# Design review: a nanobody against an EF-hand domain-containing protein

## The starting design

The starting design is a 120-residue nanobody directed at an EF-hand domain-containing protein, of which the sequence here may be a single domain.

Target: MADFSLARTRNMARKEFAHYEAVSAVVPGEGGYSAAIAVKALGASSAPRFHKVLDEQKFKTAHDADQAAAQQLEQLADVDQDGELSWKNY

Starting nanobody: DVQLVESGGGLVQPGGSLRLSCAASGFINGVIEMGWFRQAPGKEREFIGSILTFPGYIFYAVSEKGRFTISRDNSKNTLYLQMNSLRPEDTAVYYCAAEHLNGGKYYYYWGQGTLVTVSS

Folding the sequences together gives this model.
Amino acid sequence: MADFSLARTRNMARKEFAHYEAVSAVVPGEGGYSAAIAVKALGASSAPRFHKVLDEQKFKTAHDADQAAAQQLEQLADVDQDGELSWKNY
Amino acid sequence: DVQLVESGGGLVQPGGSLRLSCAASGFINGVIEMGWFRQAPGKEREFIGSILTFPGYIFYAVSEKGRFTISRDNSKNTLYLQMNSLRPEDTAVYYCAAEHLNGGKYYYYWGQGTLVTVSS
């Protein structure tokens, strides 16, 4: 029997780190949509936390914001044990 | 504001199943996450799991993985919690919560809760 849970994550917008999993996410708001990364501590009973990314950028559609969030997730190097993001150097 | 109404709680025998529902109404367009929490007598409220509005990814607390399943029906703005293989330790008030982000601040809205009792 196919695992139906795979359909919810097929776009590859998820990374797993030592202490957290991170997924791309979208925040609707006034003036459009914002890109975000949601992080959830592995092995803990705490709720996920949202980090807005690409400050000041608004997108007209949820799809565009999700694509931007997924691109930001690709540049994410680590989520530390306190749930804070660190980025790849360029 | 967001209003949340839970239903489906009740008395069930160990090993049984229940499906909880949470109907959301009001200003739901700003909701970024909906989830389930529970609070047993004398204990802190604990996270069960949640679903992100975009992209619909589901997080679970590690202790509940495998027995509980979260789903949602966007056409009805309703969140579900399917609970299987229930144990007396699952006895608690179950709360639906919605996370809203407005003006750079996070807001949580809570339902009134629905009681689940697991006992012979």

All structures and outcomes below are computed predictions that have not been checked by experiment. Residues are numbered sequentially along each chain, not by an antibody scheme.

The nanobody lies across the target's strands. Binder residues I32, E33, L52, E99 and Y106, drawn from all three CDR loops, surround target F50, while binder L101 meets target V27 and K52. In CDR2, F54 rests on target V26 and A62, Y57 hydrogen-bonds to target R14 and E21, and F59 covers target E21, V23, A38, K40 and P48. Framework residues F47, A61 and V62 meet the target loop running from G43 to P48.

Each step makes substitutions in the reference, the best binder so far, and is judged against it.

## The rim around target F50

Step 1 changes I to P at position 32 and Y to F at position 106, and predicted affinity rises. Binder P32 keeps the contacts with target V27 and F50. Binder F106 gives up a hydrogen bond to the backbone of target F50 but now touches target V27 as well. Elsewhere, binder F54 loses its backbone hydrogen bond to target V26. Nonpolar packing may outweigh these bonds, though neither substitution can be credited alone. Both are carried forward.

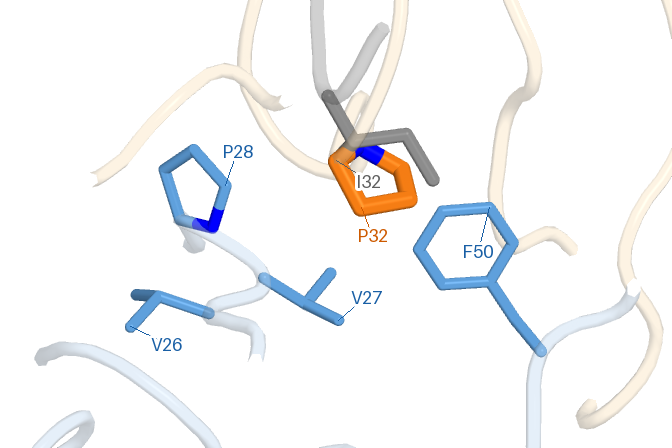
I to P at position 32 beside target V26, V27, P28 and F50, with the old side chain gray, the new one orange and target residues blue. In every panel, a dashed line is a polar contact in that particular model; some don't hold up in repeat predictions, and the text doesn't count them.

Step 2 combines E to M at position 33 with I to K at position 58, a pair expected to enhance affinity. Where the glutamate touches only target F50, methionine also reaches target P48, placing an uncharged chain on a nonpolar patch. Position 58 has no persistent target contact before or after, although an indirect effect is possible. Both substitutions enter the reference.

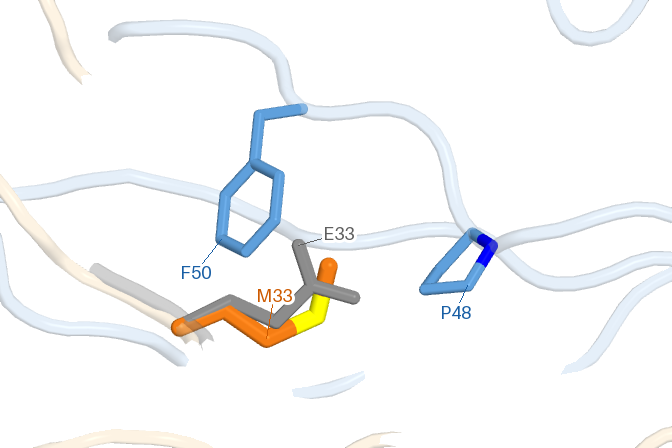
E to M at position 33, with target P48 and F50.

In step 3, L to F at position 101 leaves predicted affinity about the same. The ring meets the same target residues as leucine, V27 and K52, and binder F106 also picks up target K52. The extra bulk appears to offer little, and leucine stays.

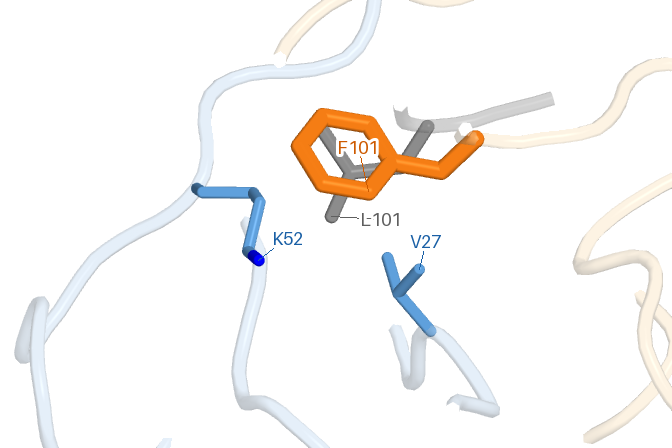
L to F at position 101, with target V27 and K52.

Step 4, M to A at position 33, is computed to be neutral and is not kept. Alanine retains target F50 and loses target P48, so that contact seems dispensable. The gain in step 2 may therefore owe more to removing the glutamate, or to the lysine at position 58, than to methionine itself.

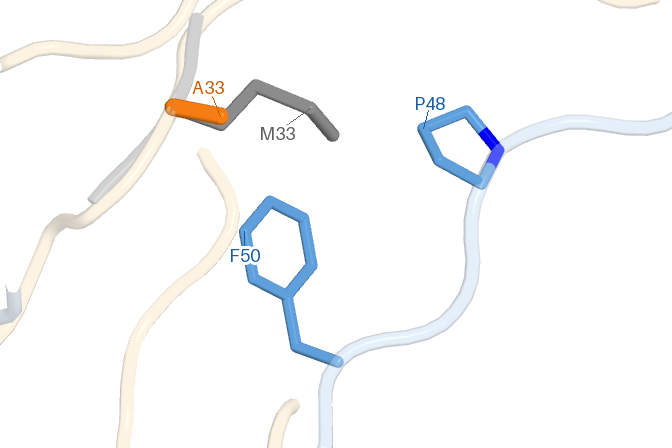
M to A at position 33, with target P48 and F50.

## CDR2 on the target's strands

Step 5 substitutes F to M at position 59, and predicted affinity falls. Methionine holds target V23, K40 and P48 but misses target E21 and A38. Nearby, binder Y57 stops packing against target R14 and E21. A flexible chain probably fills this site less well than a flat ring, and gives its neighbor less support. Phenylalanine remains.

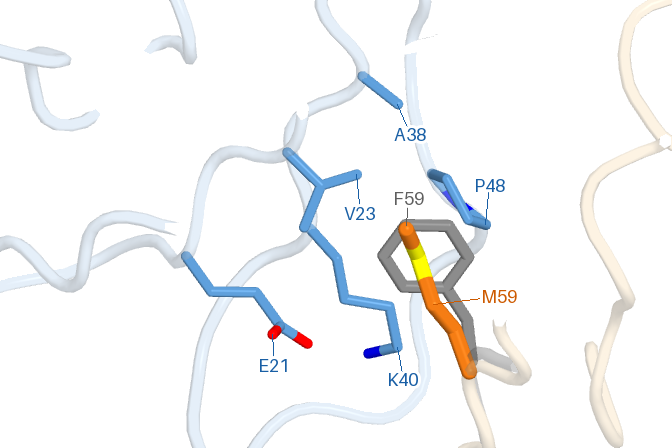
F to M at position 59, with target E21, V23, A38, K40 and P48.

Step 6 pairs F to L at position 54 with F to H at position 59, and the variant is far less likely to bind, by the model. In the reference, binder F54 lies against target V26, A62, H63 and D66, while binder F59 spans the strands. The variant cannot be placed reliably, so its contacts offer no explanation. Neither substitution is kept.

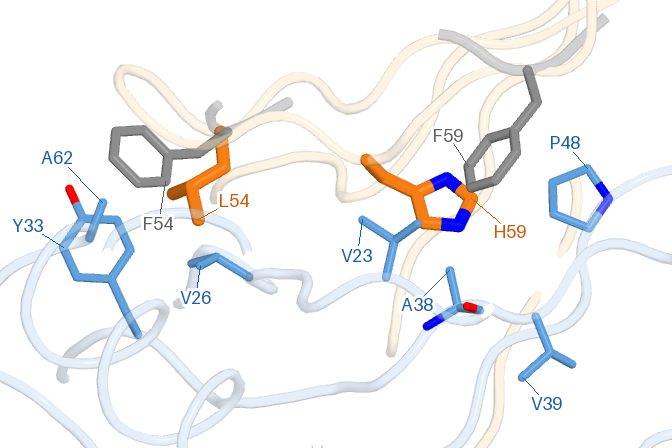
F to L at position 54 and F to H at position 59, overlaid on the reference pose near target V23, V26, Y33, A38, P48 and A62.

## CDR1 and the edge near target P28

Step 7 makes P to I at position 32 and P to T at position 55, with little change in predicted affinity. Isoleucine adds target P28 to the contacts with target V27 and F50, and threonine touches target M12 as proline does. A backbone hydrogen bond between binder G30 and target P28 disappears. A neutral pair can hide opposing effects; the reference stands.

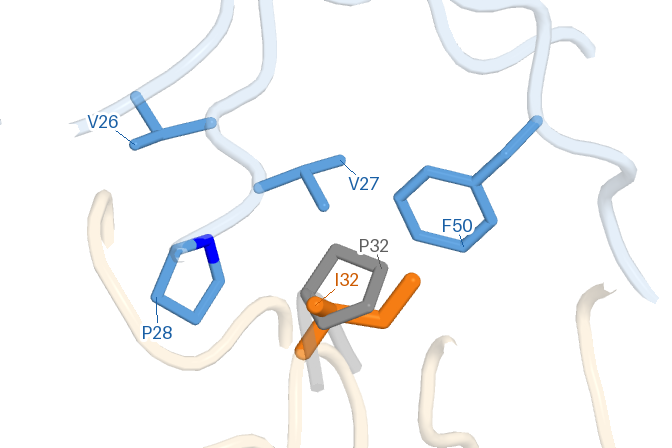
P to I at position 32, with target V26, V27, P28 and F50.

Step 8, N to K at position 29 with G to Q at position 30, is expected to bind about as well as the reference. The contact with target G29 and the backbone bond to target P28 are lost, and both new residues only graze that proline. This stretch of CDR1 seems to contribute little. The pair is set aside.

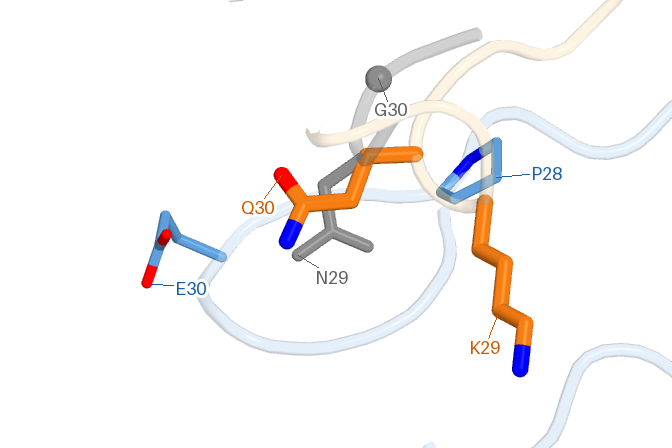
N to K at position 29 and G to Q at position 30 near target P28 and E30, with the old binder overlaid on the new pose.

## The strand face and its borders

Step 9 introduces L to M at position 52 and Y to I at position 57, which together are computed to be unfavorable. Methionine keeps target A25 and F50 and adds target M12. Isoleucine retains only target M12, losing the tyrosine's contact with target V23 and its hydrogen bonds to target R14 and E21. That loss is a plausible cause, though it is not isolated. The reference is unchanged.

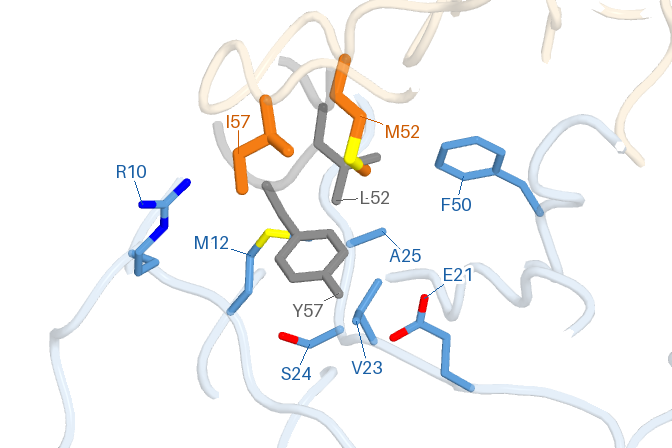
L to M at position 52 and Y to I at position 57, with target M12, E21, V23, A25 and F50.

In step 10, N to D at position 29 and M to A at position 33 leave predicted affinity level. The aspartate still touches target G29 but sits near the like charge of target E30, and alanine again loses target P48. Any repulsion appears to be tolerated at this edge. Neither substitution is adopted.

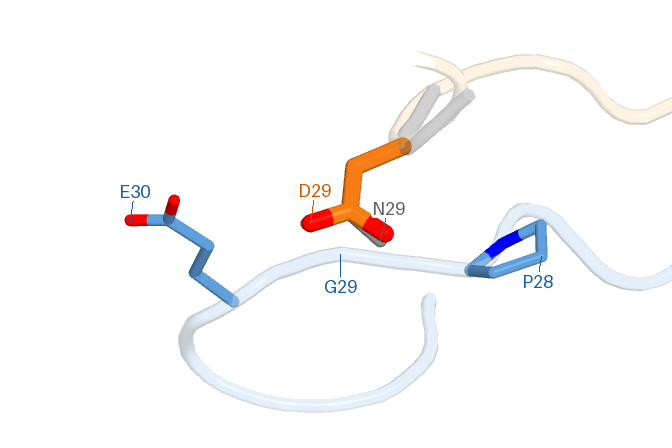
N to D at position 29, with target P28, G29 and E30.

Step 11 changes F to H at position 54 and is computed to make little difference. Histidine keeps target V26, A62 and D66 while losing target H63. The site apparently accepts a smaller, more polar ring, but the reference keeps phenylalanine.

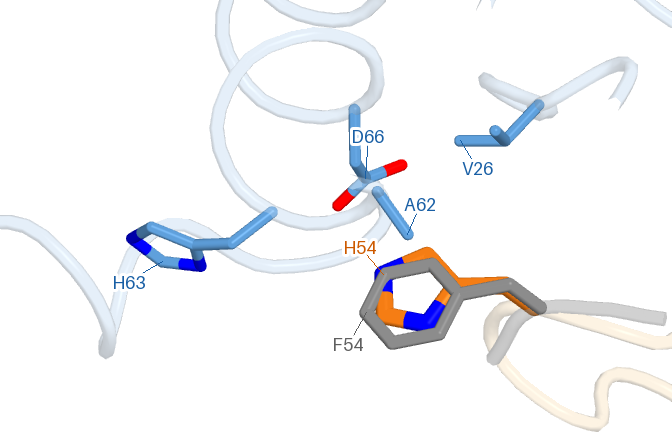
F to H at position 54, with target V26, A62, H63 and D66.

With F to A at position 59 and E to V at position 99, step 12 is expected to give a weaker binder. Valine touches target F50 as glutamate does. Alanine keeps none of the ring's contacts, and binder Y57 loses its hydrogen bond to target R14. Emptying the site at position 59 is the likelier cause, despite a new backbone bond between binder F47 and target S45. Both are dropped.

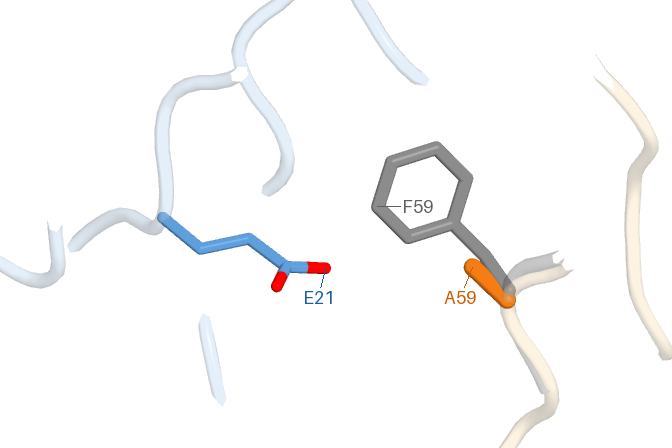
F to A at position 59 near target E21, with the old binder overlaid on the new pose.

Step 13 makes L to I at position 52 and Y to F at position 57, and predicted affinity falls sharply. Isoleucine keeps target A25 but loses target F50. Phenylalanine still lies against target R14, E21 and V23, but it leaves target M12 and has no hydroxyl for the hydrogen bonds. Each conservative substitution thus removes a specific interaction, and their shares of the loss are unknown. Neither goes forward.

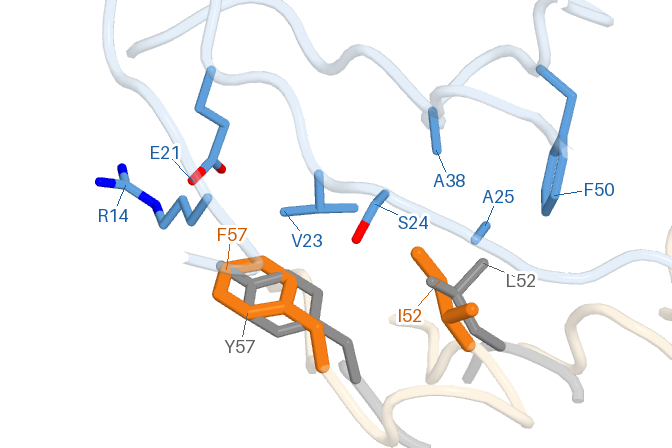
L to I at position 52 and Y to F at position 57, with target R14, E21, V23, A25 and F50.

Step 14, F to I at position 59 with L to W at position 101, is expected to reduce affinity greatly. Isoleucine reaches only target K40 and P48, and binder Y57 loses its hold on target R14. Tryptophan keeps target K52 but leaves target V27. Both positions surrender nonpolar contact, so either may contribute. The reference stays.

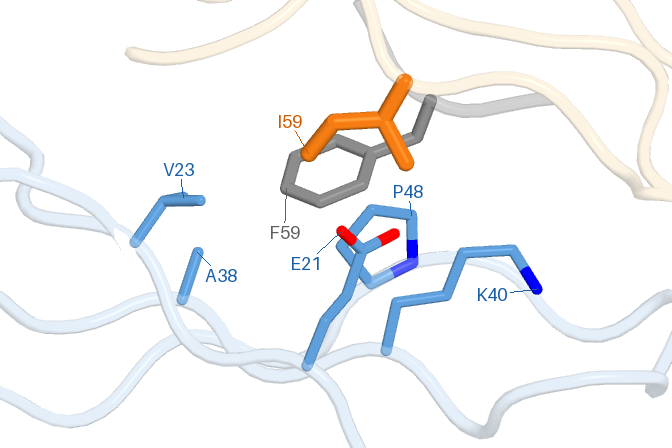
F to I at position 59, with target E21, V23, A38, K40 and P48.

Step 15 tries F to Y at position 59, which is computed to be unfavorable. Tyrosine keeps target K40 and P48 but loses target E21, V23 and A38. Its hydroxyl may fit poorly on this partly nonpolar surface and displace the ring. Aromatic character alone seems insufficient, and phenylalanine is retained.

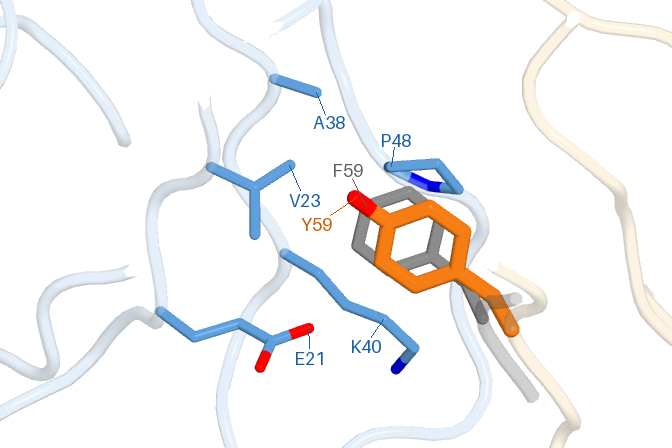
F to Y at position 59, with target E21, V23, A38, K40 and P48.

## From target V27 and F50 toward M12 and the helix

In step 16, P to V at position 32 has no clear effect on predicted affinity. Valine covers target V27 and F50 just as proline does, suggesting that a compact nonpolar side chain is enough here. Proline stays.

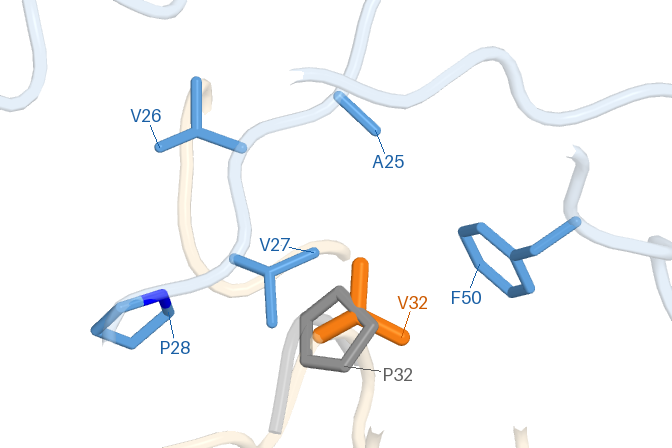
P to V at position 32, with target A25, V26, V27, P28 and F50.

Step 17, L to F at position 52, makes the nanobody less likely to bind, by the model. The ring keeps target F50 and trades target A25 for target M12, V23, A38 and P48. Meanwhile binder Y57 loses its hydrogen bond to target R14, and binder F54 leaves target H63 and D66. The larger side chain may gain its contacts by disturbing the rest of CDR2. Leucine is retained.

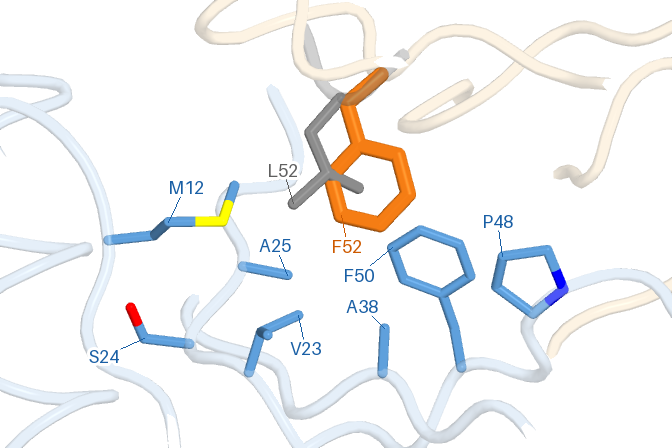
L to F at position 52, with target M12, V23, A25, A38, P48 and F50.

Step 18 makes P to T at position 55 alone, and predicted affinity rises. Either residue touches target M12, so the explanation may lie in a less constrained loop. Binder F54 shifts from target H63 and D66 to target P28 and Y33, and binder P32 gains target P28 as binder G30 loses its backbone bond there. The comparison with step 7 suggests that isoleucine at position 32 cancels this benefit. Threonine joins the reference.

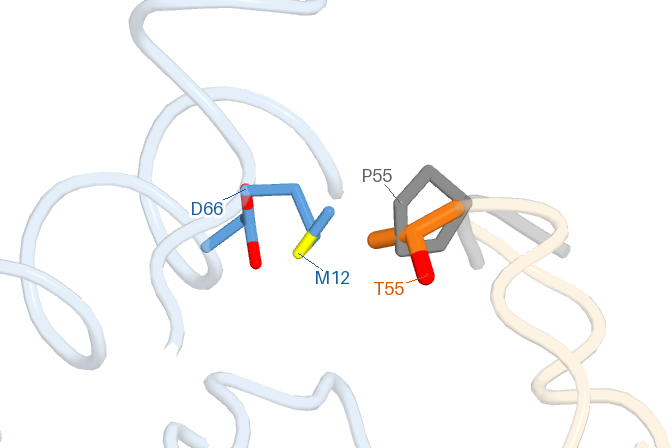
P to T at position 55, with target M12 and D66.

Step 19 combines F to H at position 54 with L to D at position 101 and is computed to be about neutral. Histidine keeps target V26, P28 and A62 but loses target Y33. Aspartate still touches target V27 and forms a salt bridge with target K52. The cost of stripping water from those charges may offset their attraction. Neither substitution is kept.

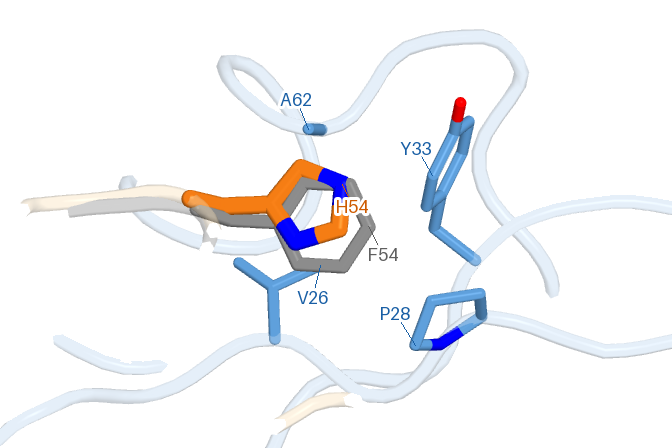
F to H at position 54, with target V26, P28, Y33 and A62.

## The whole interface

The best design is the one from step 18, expected to be a much stronger binder than the start, and its interface is modelled with confidence. It carries I to P at position 32, E to M at position 33, P to T at position 55, I to K at position 58 and Y to F at position 106.

Final nanobody: DVQLVESGGGLVQPGGSLRLSCAASGFINGVPMMGWFRQAPGKEREFIGSILTFTGYKFYAVSEKGRFTISRDNSKNTLYLQMNSLRPEDTAVYYCAAEHLNGGKFYYYWGQGTLVTVSS

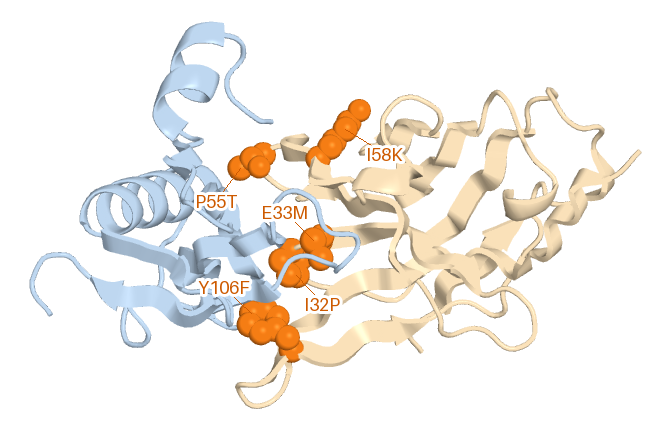
The final complex, with the target pale blue, the binder pale orange and side chains that differ from the start as orange spheres.

The predictions favor a binder anchored on the target's strands by L52, Y57 and F59 of CDR2. Position 59 has the clearest preference, a plain phenyl ring reaching target V23 and A38: methionine and tyrosine are each unfavorable, as is every pair that replaces it. Position 52 suits leucine, which bridges target A25 and F50, better than a bulky ring. Position 57 appears to need tyrosine's ring and hydroxyl against target R14 and E21, although it is only ever varied together with position 52.

Around target V27 and F50, the model favors proline or valine at binder position 32, uncharged methionine or alanine at 33, and phenylalanine at 106, with the caveat that these gains come from paired substitutions. Threonine in place of proline at 55 is favorable by itself. Binder positions 29 and 30 tolerate change, 54 accepts histidine, and 101 accepts phenylalanine or, in a pair, aspartate.

The predictions argue against replacing the ring at position 59, crowding position 52, or giving up the hydrogen bonds from position 57. They also caution against judging a substitution by new contacts alone, since added bulk or a new salt bridge need not raise predicted affinity.